Biochemist: The target is a GAF domain-containing protein from a Burkholderiales bacterium: MREHHLLLHEQVQALGACMTQGRLDMACYLQELARLLRQQVRCTQVSVWNLCGQGAHQQALCLAQDRAESPAAAASDALQVQGHQAYFDRLRHQGFVASADTHTDPQLQAVRQRYLRPGAPRALLDVAFTVNGQTFGILCCEELARPRPWTAEELMLMRSVGSRVALHLKARKASVGKWAGDASAGGSAAELPCSGCLCRCRGCPFAAKEAPDASTA

The starting design is a 93-residue minibinder: MSKEQKELFKELDKLELELFEKFYSKKDDDNDKNEKIIDKLFDDFQNASPSDKDEKISELKKEMIKLYDSMSKKTIDKSLDIVVYLKDYLENQ

Predicted complex (target, then binder):
Amino acid sequence: MREHHLLLHEQVQALGACMTQGRLDMACYLQELARLLRQQVRCTQVSVWNLCGQGAHQQALCLAQDRAESPAAAASDALQVQGHQAYFDRLRHQGFVASADTHTDPQLQAVRQRYLRPGAPRALLDVAFTVNGQTFGILCCEELARPRPWTAEELMLMRSVGSRVALHLKARKASVGKWAGDASAGGSAAELPCSGCLCRCRGCPFAAKEAPDASTA
Amino acid sequence: MSKEQKELFKELDKLELELFEKFYSKKDDDNDKNEKIIDKLFDDFQNASPSDKDEKISELKKEMIKLYDSMSKKTIDKSLDIVVYLKDYLENQ
């Protein structure tokens, strides 16, 4: 029961220490976290998302992803919160969305067609984590080939890891000093578009650039 | 981590499991009195000097156990995040 969880918690703590000490950047931290979670949960895919933007422009941006076999889907996508309000409302109020079968789950009825497409997950366990009282990110476990009933133990594990991730991200921000993007016109919950990327890449997927990349040329 | 801190960590780990099991099984309800008690004790821990922090962790743990059966789902949810915070603090000693 707890032997598997103890090893994972030690590994997550070690990753967090490396990141807060500056020996590991956030992108690498999140990628390794996704790998460790996927190995522990034994699912097809784990991804980590940042919830950024405000109002009608709020979106979830994928920061890291680990998938068991060859990756077939686009590495990083943005998901507009508008059009998925029921899903995001449930995440904010319950802290998680667990679906054993995306084809039949009433929670996903409004977005059913998204899950009937080839390559869409057949089961999902999505757990939110918060920073300063606001939903900041989502840890997503997915089973692509078949329905899967998620256990209370798996939910607890993901929730506990999410809470630790939130602490590591907060500590990293403090250790890097003043966050450069916070001088905006105030009140913007999109105050951290580059923090949603959490890496030092110039092509941050939170920038306006990701919107035009719809591949409909 | 000292021997006493390792034991406190184990107790917090057990408390986290018990709080989660209650959270998972509990229906939504409204009870804000316990939330204020937990919030105050957590503030006391955060504002305590380093030499007093282990005592404040022990006080917070004891109060969560005392209030365990009467906490609302919201207060249990907050308490779970607090327990993870306390465990992380102990691990970084």

How does it sit?

Structural biologist: Binder helices 1 and 4 meet a largely helical site. On helix 1, L17, F20 and Y24 cover target A152, L155 and M156. On helix 4, D77 and D81 pair with target R159, and D88 and E91 with target R164. All structures and effects on binding here are computed, not measured.

Biochemist: Does Y24->W/D88->L bind better or worse than the start?

Structural biologist: Worse, by prediction, so the start remains the current lead. Binder W24 extends beyond target L155 to F96, T151 and A152, but binder L88 cannot keep the salt bridge to target R164. That loss may outweigh the extra packing.

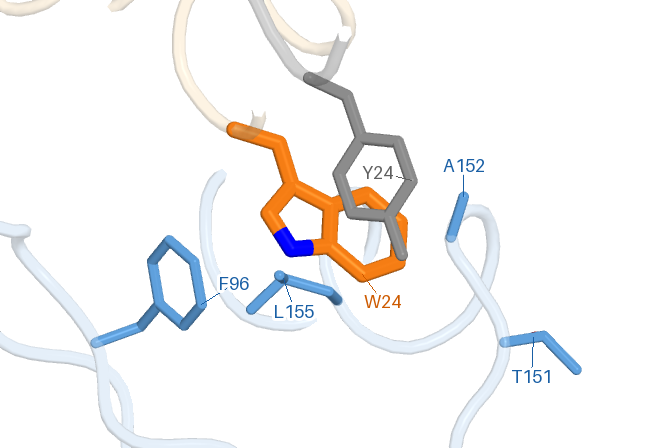
Y24->W beside target F96, T151, A152 and L155, with old side chains gray, new ones orange and target residues blue. Throughout, dashed lines are the polar contacts of just the one model drawn; only those that persist from model to model count as bonds in the text.

Biochemist: Does L17->M/K61->I hold on more tightly?

Structural biologist: Seemingly yes; predicted binding improves, making it the current lead. Binder M17 lies against target M156, as leucine did, and position 61 on helix 3 stays off the interface. The contacts don't explain the gain.

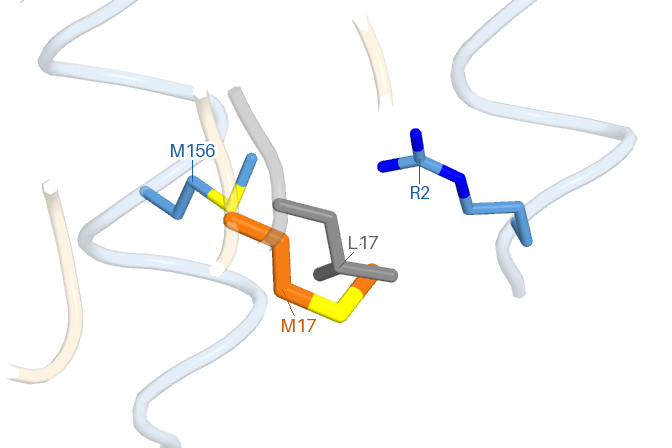
L17->M with target R2 and M156.

Biochemist: Does D13->Y/L60->I/D88->Y gain or lose affinity?

Structural biologist: It loses a great deal of predicted affinity. Binder Y13 meets target M1, H5 and M156, and binder Y88 meets target L167 and H168, but the salt bridges to target R2 and R164 disappear. Binder position 60 lies away from the target.

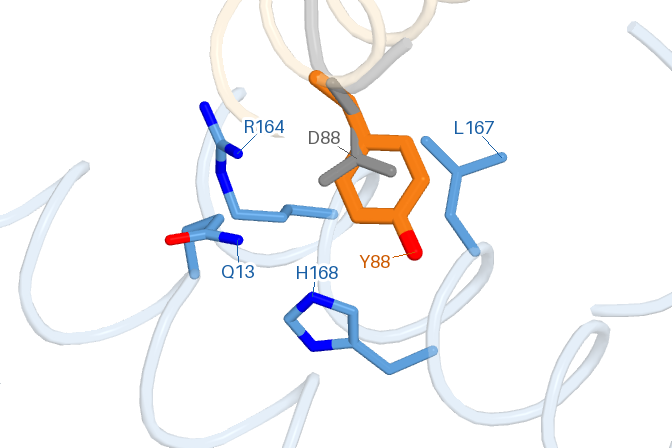
D88->Y with target Q13, R164, L167 and H168.

Biochemist: Is D13->Y/D77->N worth making?

Structural biologist: Probably not; binding is predicted to fall sharply. Binder Y13 again trades its salt bridge for packing. Binder N77 still hydrogen-bonds to target R159, but has no charge to pair with it. Either change could contribute.

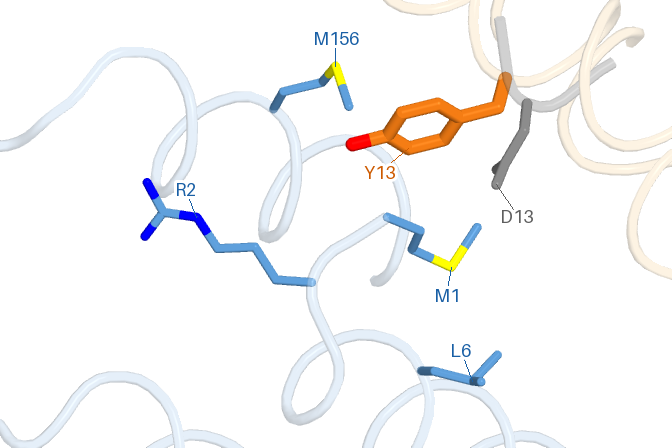
D13->Y with target M1, R2, L6 and M156.

Biochemist: Is D13->N/M17->K/L80->A a worse binder than the current lead?

Structural biologist: Yes, in the model. Binder N13 lets go of target R2, binder K17 only grazes target M156, and binder A80 no longer reaches target R159. Losing nonpolar packing plausibly adds to the cost of the missing salt bridge.

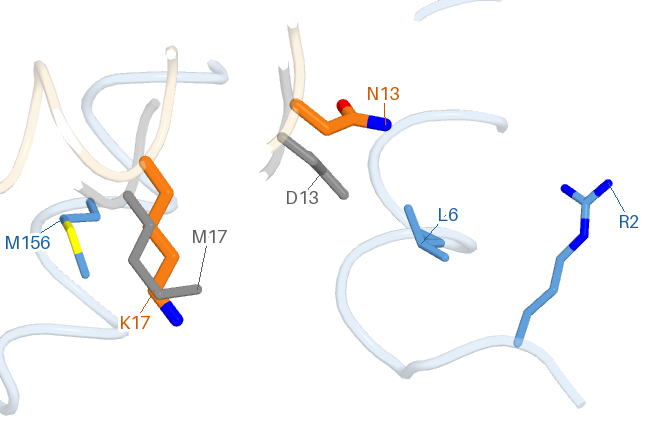
M17->K and D13->N with target R2, L6 and M156.

Biochemist: Does D13->Y/M17->E/N92->S affect binding?

Structural biologist: It seems to: predicted binding weakens. Binder Y13 swaps target R2 for M1, and the shorter S92 loses a hydrogen bond to target Q13. Binder E17 still touches target M156, though a charge may suit that greasy neighbor poorly.

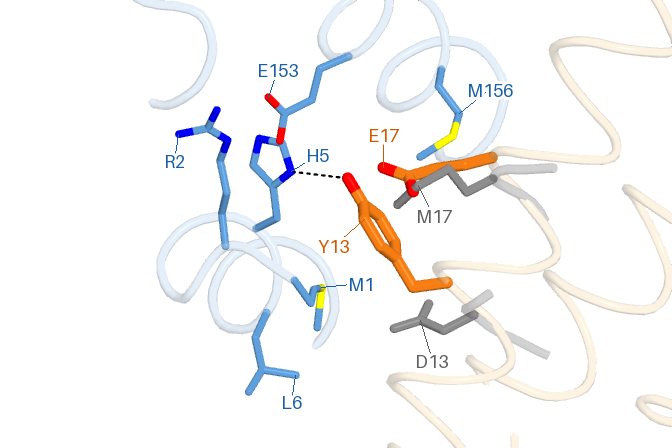
D13->Y and M17->E with target M1, R2, H5, L6, E153 and M156.

Biochemist: Does Y24->L/Y68->A/E91->Q bind better or worse?

Structural biologist: Better, by prediction, and it becomes the current lead. Binder L24 moves from target L155 to F96. Binder Q91 stays against target Q13 and replaces its salt bridge to R164 with a hydrogen bond, while binder position 68 remains off the interface. Binder F9, M17 and F20 also gain packing on target L6, E153 and R159, respectively. The helices may seat better, though no single substitution can take the credit.

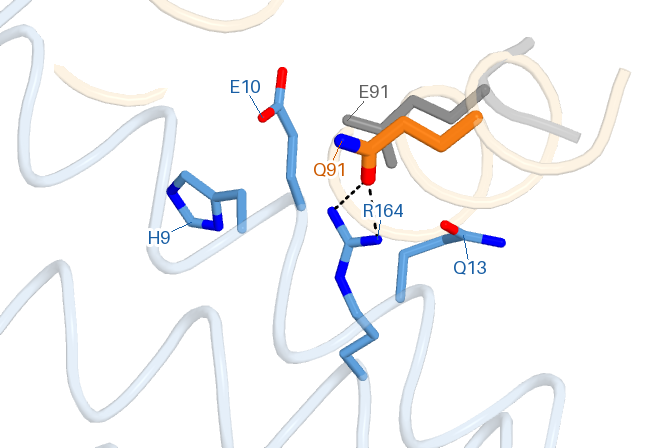
E91->Q with target H9, E10, Q13 and R164.

Biochemist: Does D13->Y/K14->D/D77->N grip more tightly?

Structural biologist: Seemingly not; predicted binding is far weaker, and the model cannot place the binder reliably. In the current lead, D13 and K14 make no lasting target contact, while D77 pairs with target R159. Neutralizing it may contribute.

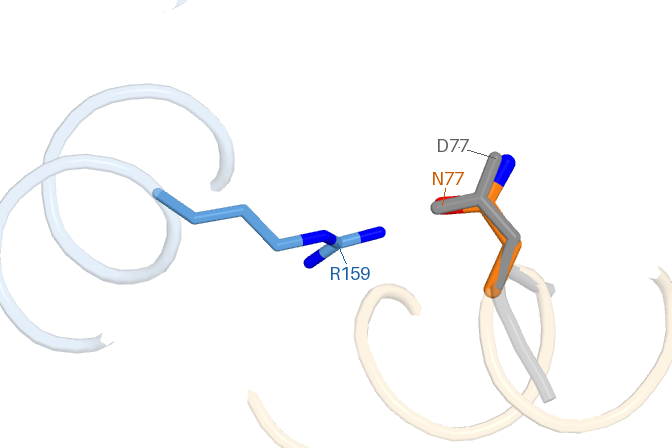
D77->N with target R159, the variant laid onto the earlier design's pose.

Biochemist: Does D13->Y/K87->Q/D88->Y gain or lose affinity?

Structural biologist: Neither; predicted affinity is about the same, so the current lead stays. Binder Y13, replacing a now idle aspartate, contacts target R2, H5 and M156. Binder position 87 remains peripheral. Binder Y88 gives up the bridge to target R164 but lies against Q13, L167 and H168, which may compensate.

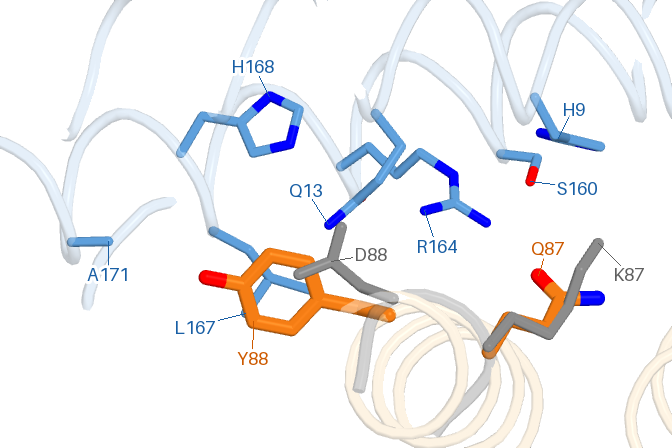
D88->Y and K87->Q with target H9, Q13, S160, R164, L167 and H168.

Biochemist: Is L24->I/V84->L worth making?

Structural biologist: Probably not; a large drop in binding is predicted. Binder I24 keeps target F96, but binder L84 touches only target S160, where valine also met S163 and R164. The binder shifts, and its Y85 and D88 leave target L167. Leucine may be too bulky at 84.

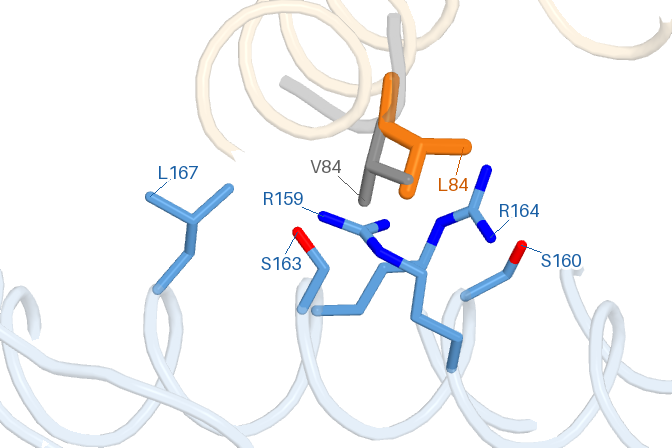
V84->L with target S160, S163, R164 and L167.

Biochemist: Is D13->V/L24->V/V84->I a worse binder?

Structural biologist: Yes, far worse in the model. Binder V13 makes no lasting contact, and V24 and I84 keep their predecessors' partners. Yet binder F9, M17 and D88 lose packing on target L6, E153 and L167, suggesting that small shape changes disturb how both helices sit.

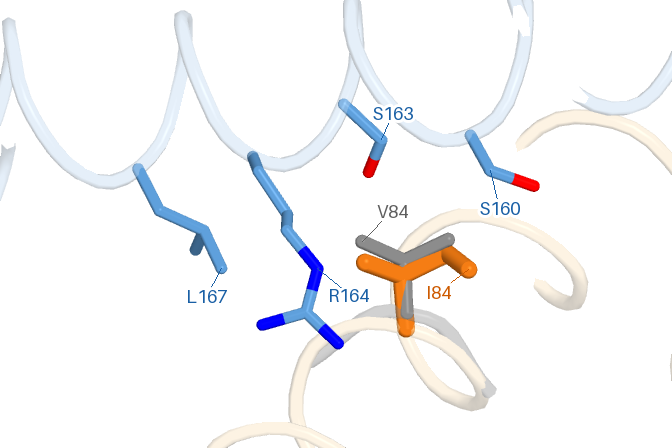
V84->I with target S160, S163, R164 and L167.

Biochemist: Does E16->N/L80->A/Y85->L affect binding?

Structural biologist: It seems to: predicted binding weakens greatly, with no dependable placement. In the current lead, E16 touches target M156 and hydrogen-bonds to S160, while binder L80 and Y85 rest on target R159 and L167. Shortening them together probably removes too much support.

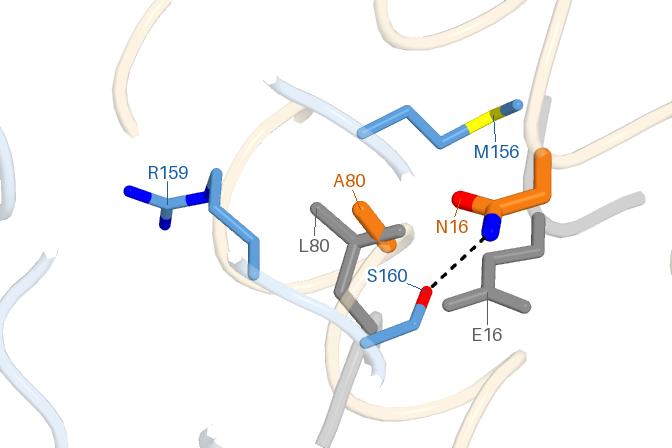
E16->N and L80->A with target M156, R159 and S160.

Biochemist: Does D77->N/K87->M/D88->Y bind better or worse?

Structural biologist: Neither; predicted binding is similar, and the current lead stays. Binder N77 keeps hydrogen bonds to target R159, and binder M87 just brushes target R164. Binder Y88 again covers target Q13, L167 and H168. So the charges at 77 and 88 appear dispensable in this combination.

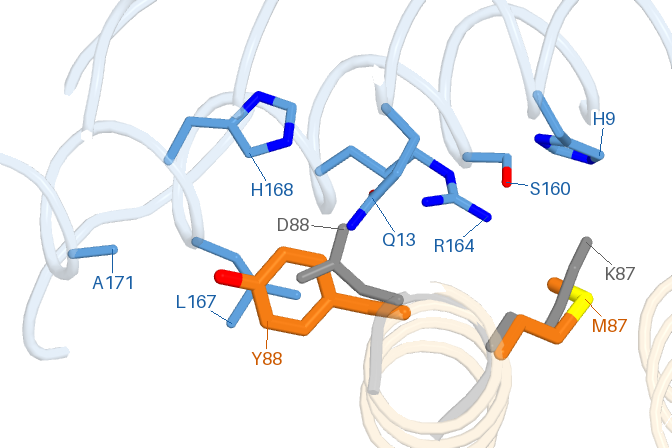
D88->Y and K87->M with target Q13, R164, L167 and H168.

Biochemist: Does K10->L/E35->K hold on more tightly?

Structural biologist: Seemingly not; its modelled grip stays similar, so neither is kept. These binder positions, on helices 1 and 2, make no lasting target contact before or after.

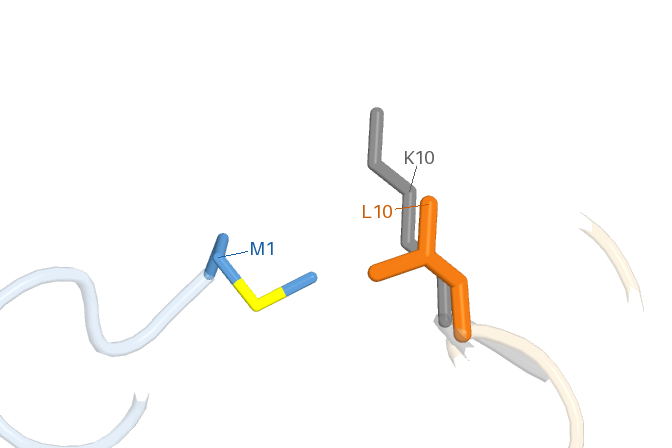
K10->L with target M1.

Biochemist: Does L24->Y/V84->Q/D88->T gain or lose affinity?

Structural biologist: It loses much of its predicted affinity, and its placement is uncertain. Binder position 24, against target F96, regains a ring; 84 turns long and polar where valine nestled against target S160 and S163; and 88 loses its charge beside target R164. Their effects can't be separated.

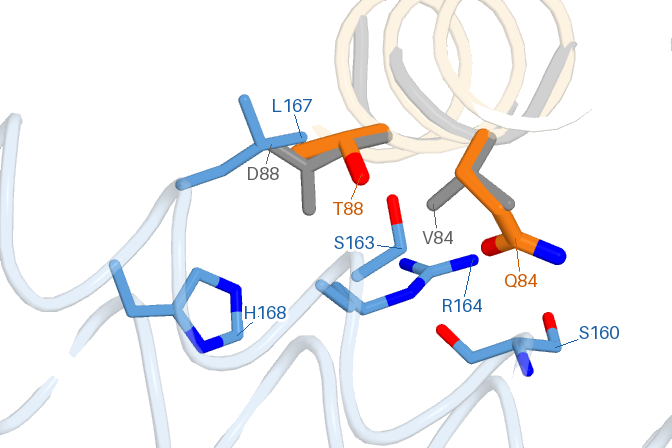
V84->Q and D88->T with target S160, S163, R164, L167 and H168, the variant laid onto the earlier design's pose.

Biochemist: Is F23->I/L24->M/N92->L worth making?

Structural biologist: Probably not; binding is predicted to fall steeply. Binder M24 reaches target L155 as well as F96, but binder I23 loses a faint touch on target Q94 and F96, and binder L92 cannot hydrogen-bond to target Q13. Binder E16 also loses its bond to target S160. These polar losses may outweigh the added packing.

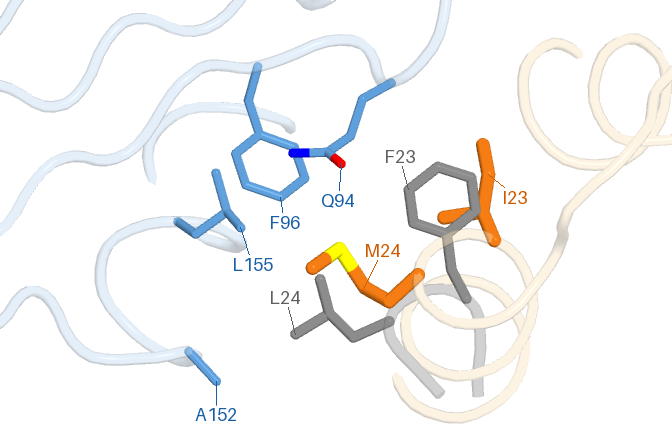
L24->M and F23->I with target Q94, F96, A152 and L155.

Biochemist: Is K6->R/D77->N/D88->Y a worse binder?

Structural biologist: No, it is predicted to bind about the same, and isn't carried forward. Binder position 6 stays off the interface. Binder N77 hydrogen-bonds to target R159 without a salt bridge, and binder Y88 again trades target R164 for broader packing.

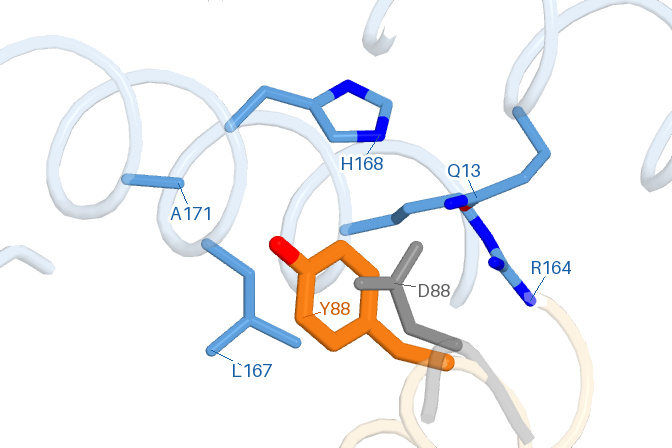
D88->Y with target Q13, R164, L167, H168 and A171.

Biochemist: Which design comes out best overall?

Structural biologist: The lead from round seven, carrying L17->M/Y24->L/K61->I/Y68->A/E91->Q. It is predicted to bind far better than the start, with a confidently modelled interface: MSKEQKELFKELDKLEMELFEKFLSKKDDDNDKNEKIIDKLFDDFQNASPSDKDEKISELIKEMIKLADSMSKKTIDKSLDIVVYLKDYLQNQ

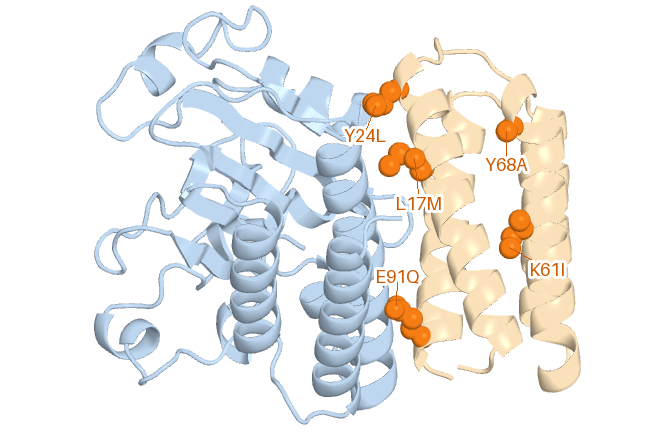
The final complex, target pale blue and binder pale orange, with side chains that differ from the start as orange spheres.

Biochemist: What does this target want from a binder?

Structural biologist: On binder helix 1, the predictions favor nonpolar F9, M17, F20 and L24 against target L6, M156, L155 and F96, with binder E16 hydrogen-bonding to target S160. On helix 4, they favor acidic D77 and D81 and nonpolar L80 around target R159, compact V84 against target S160 and S163, and Y85 on target L167. The binder amides Q91 and N92 suit target R164 and Q13. Binder position 88 can take aspartate or, in the later background, tyrosine; asparagine at 77 is tolerated only alongside that tyrosine.

They argue against a charge at binder position 17, shortening 16 or 80, enlarging 84, and replacing L24 or N92. Those warnings all come from combined substitutions, so individual blame remains uncertain.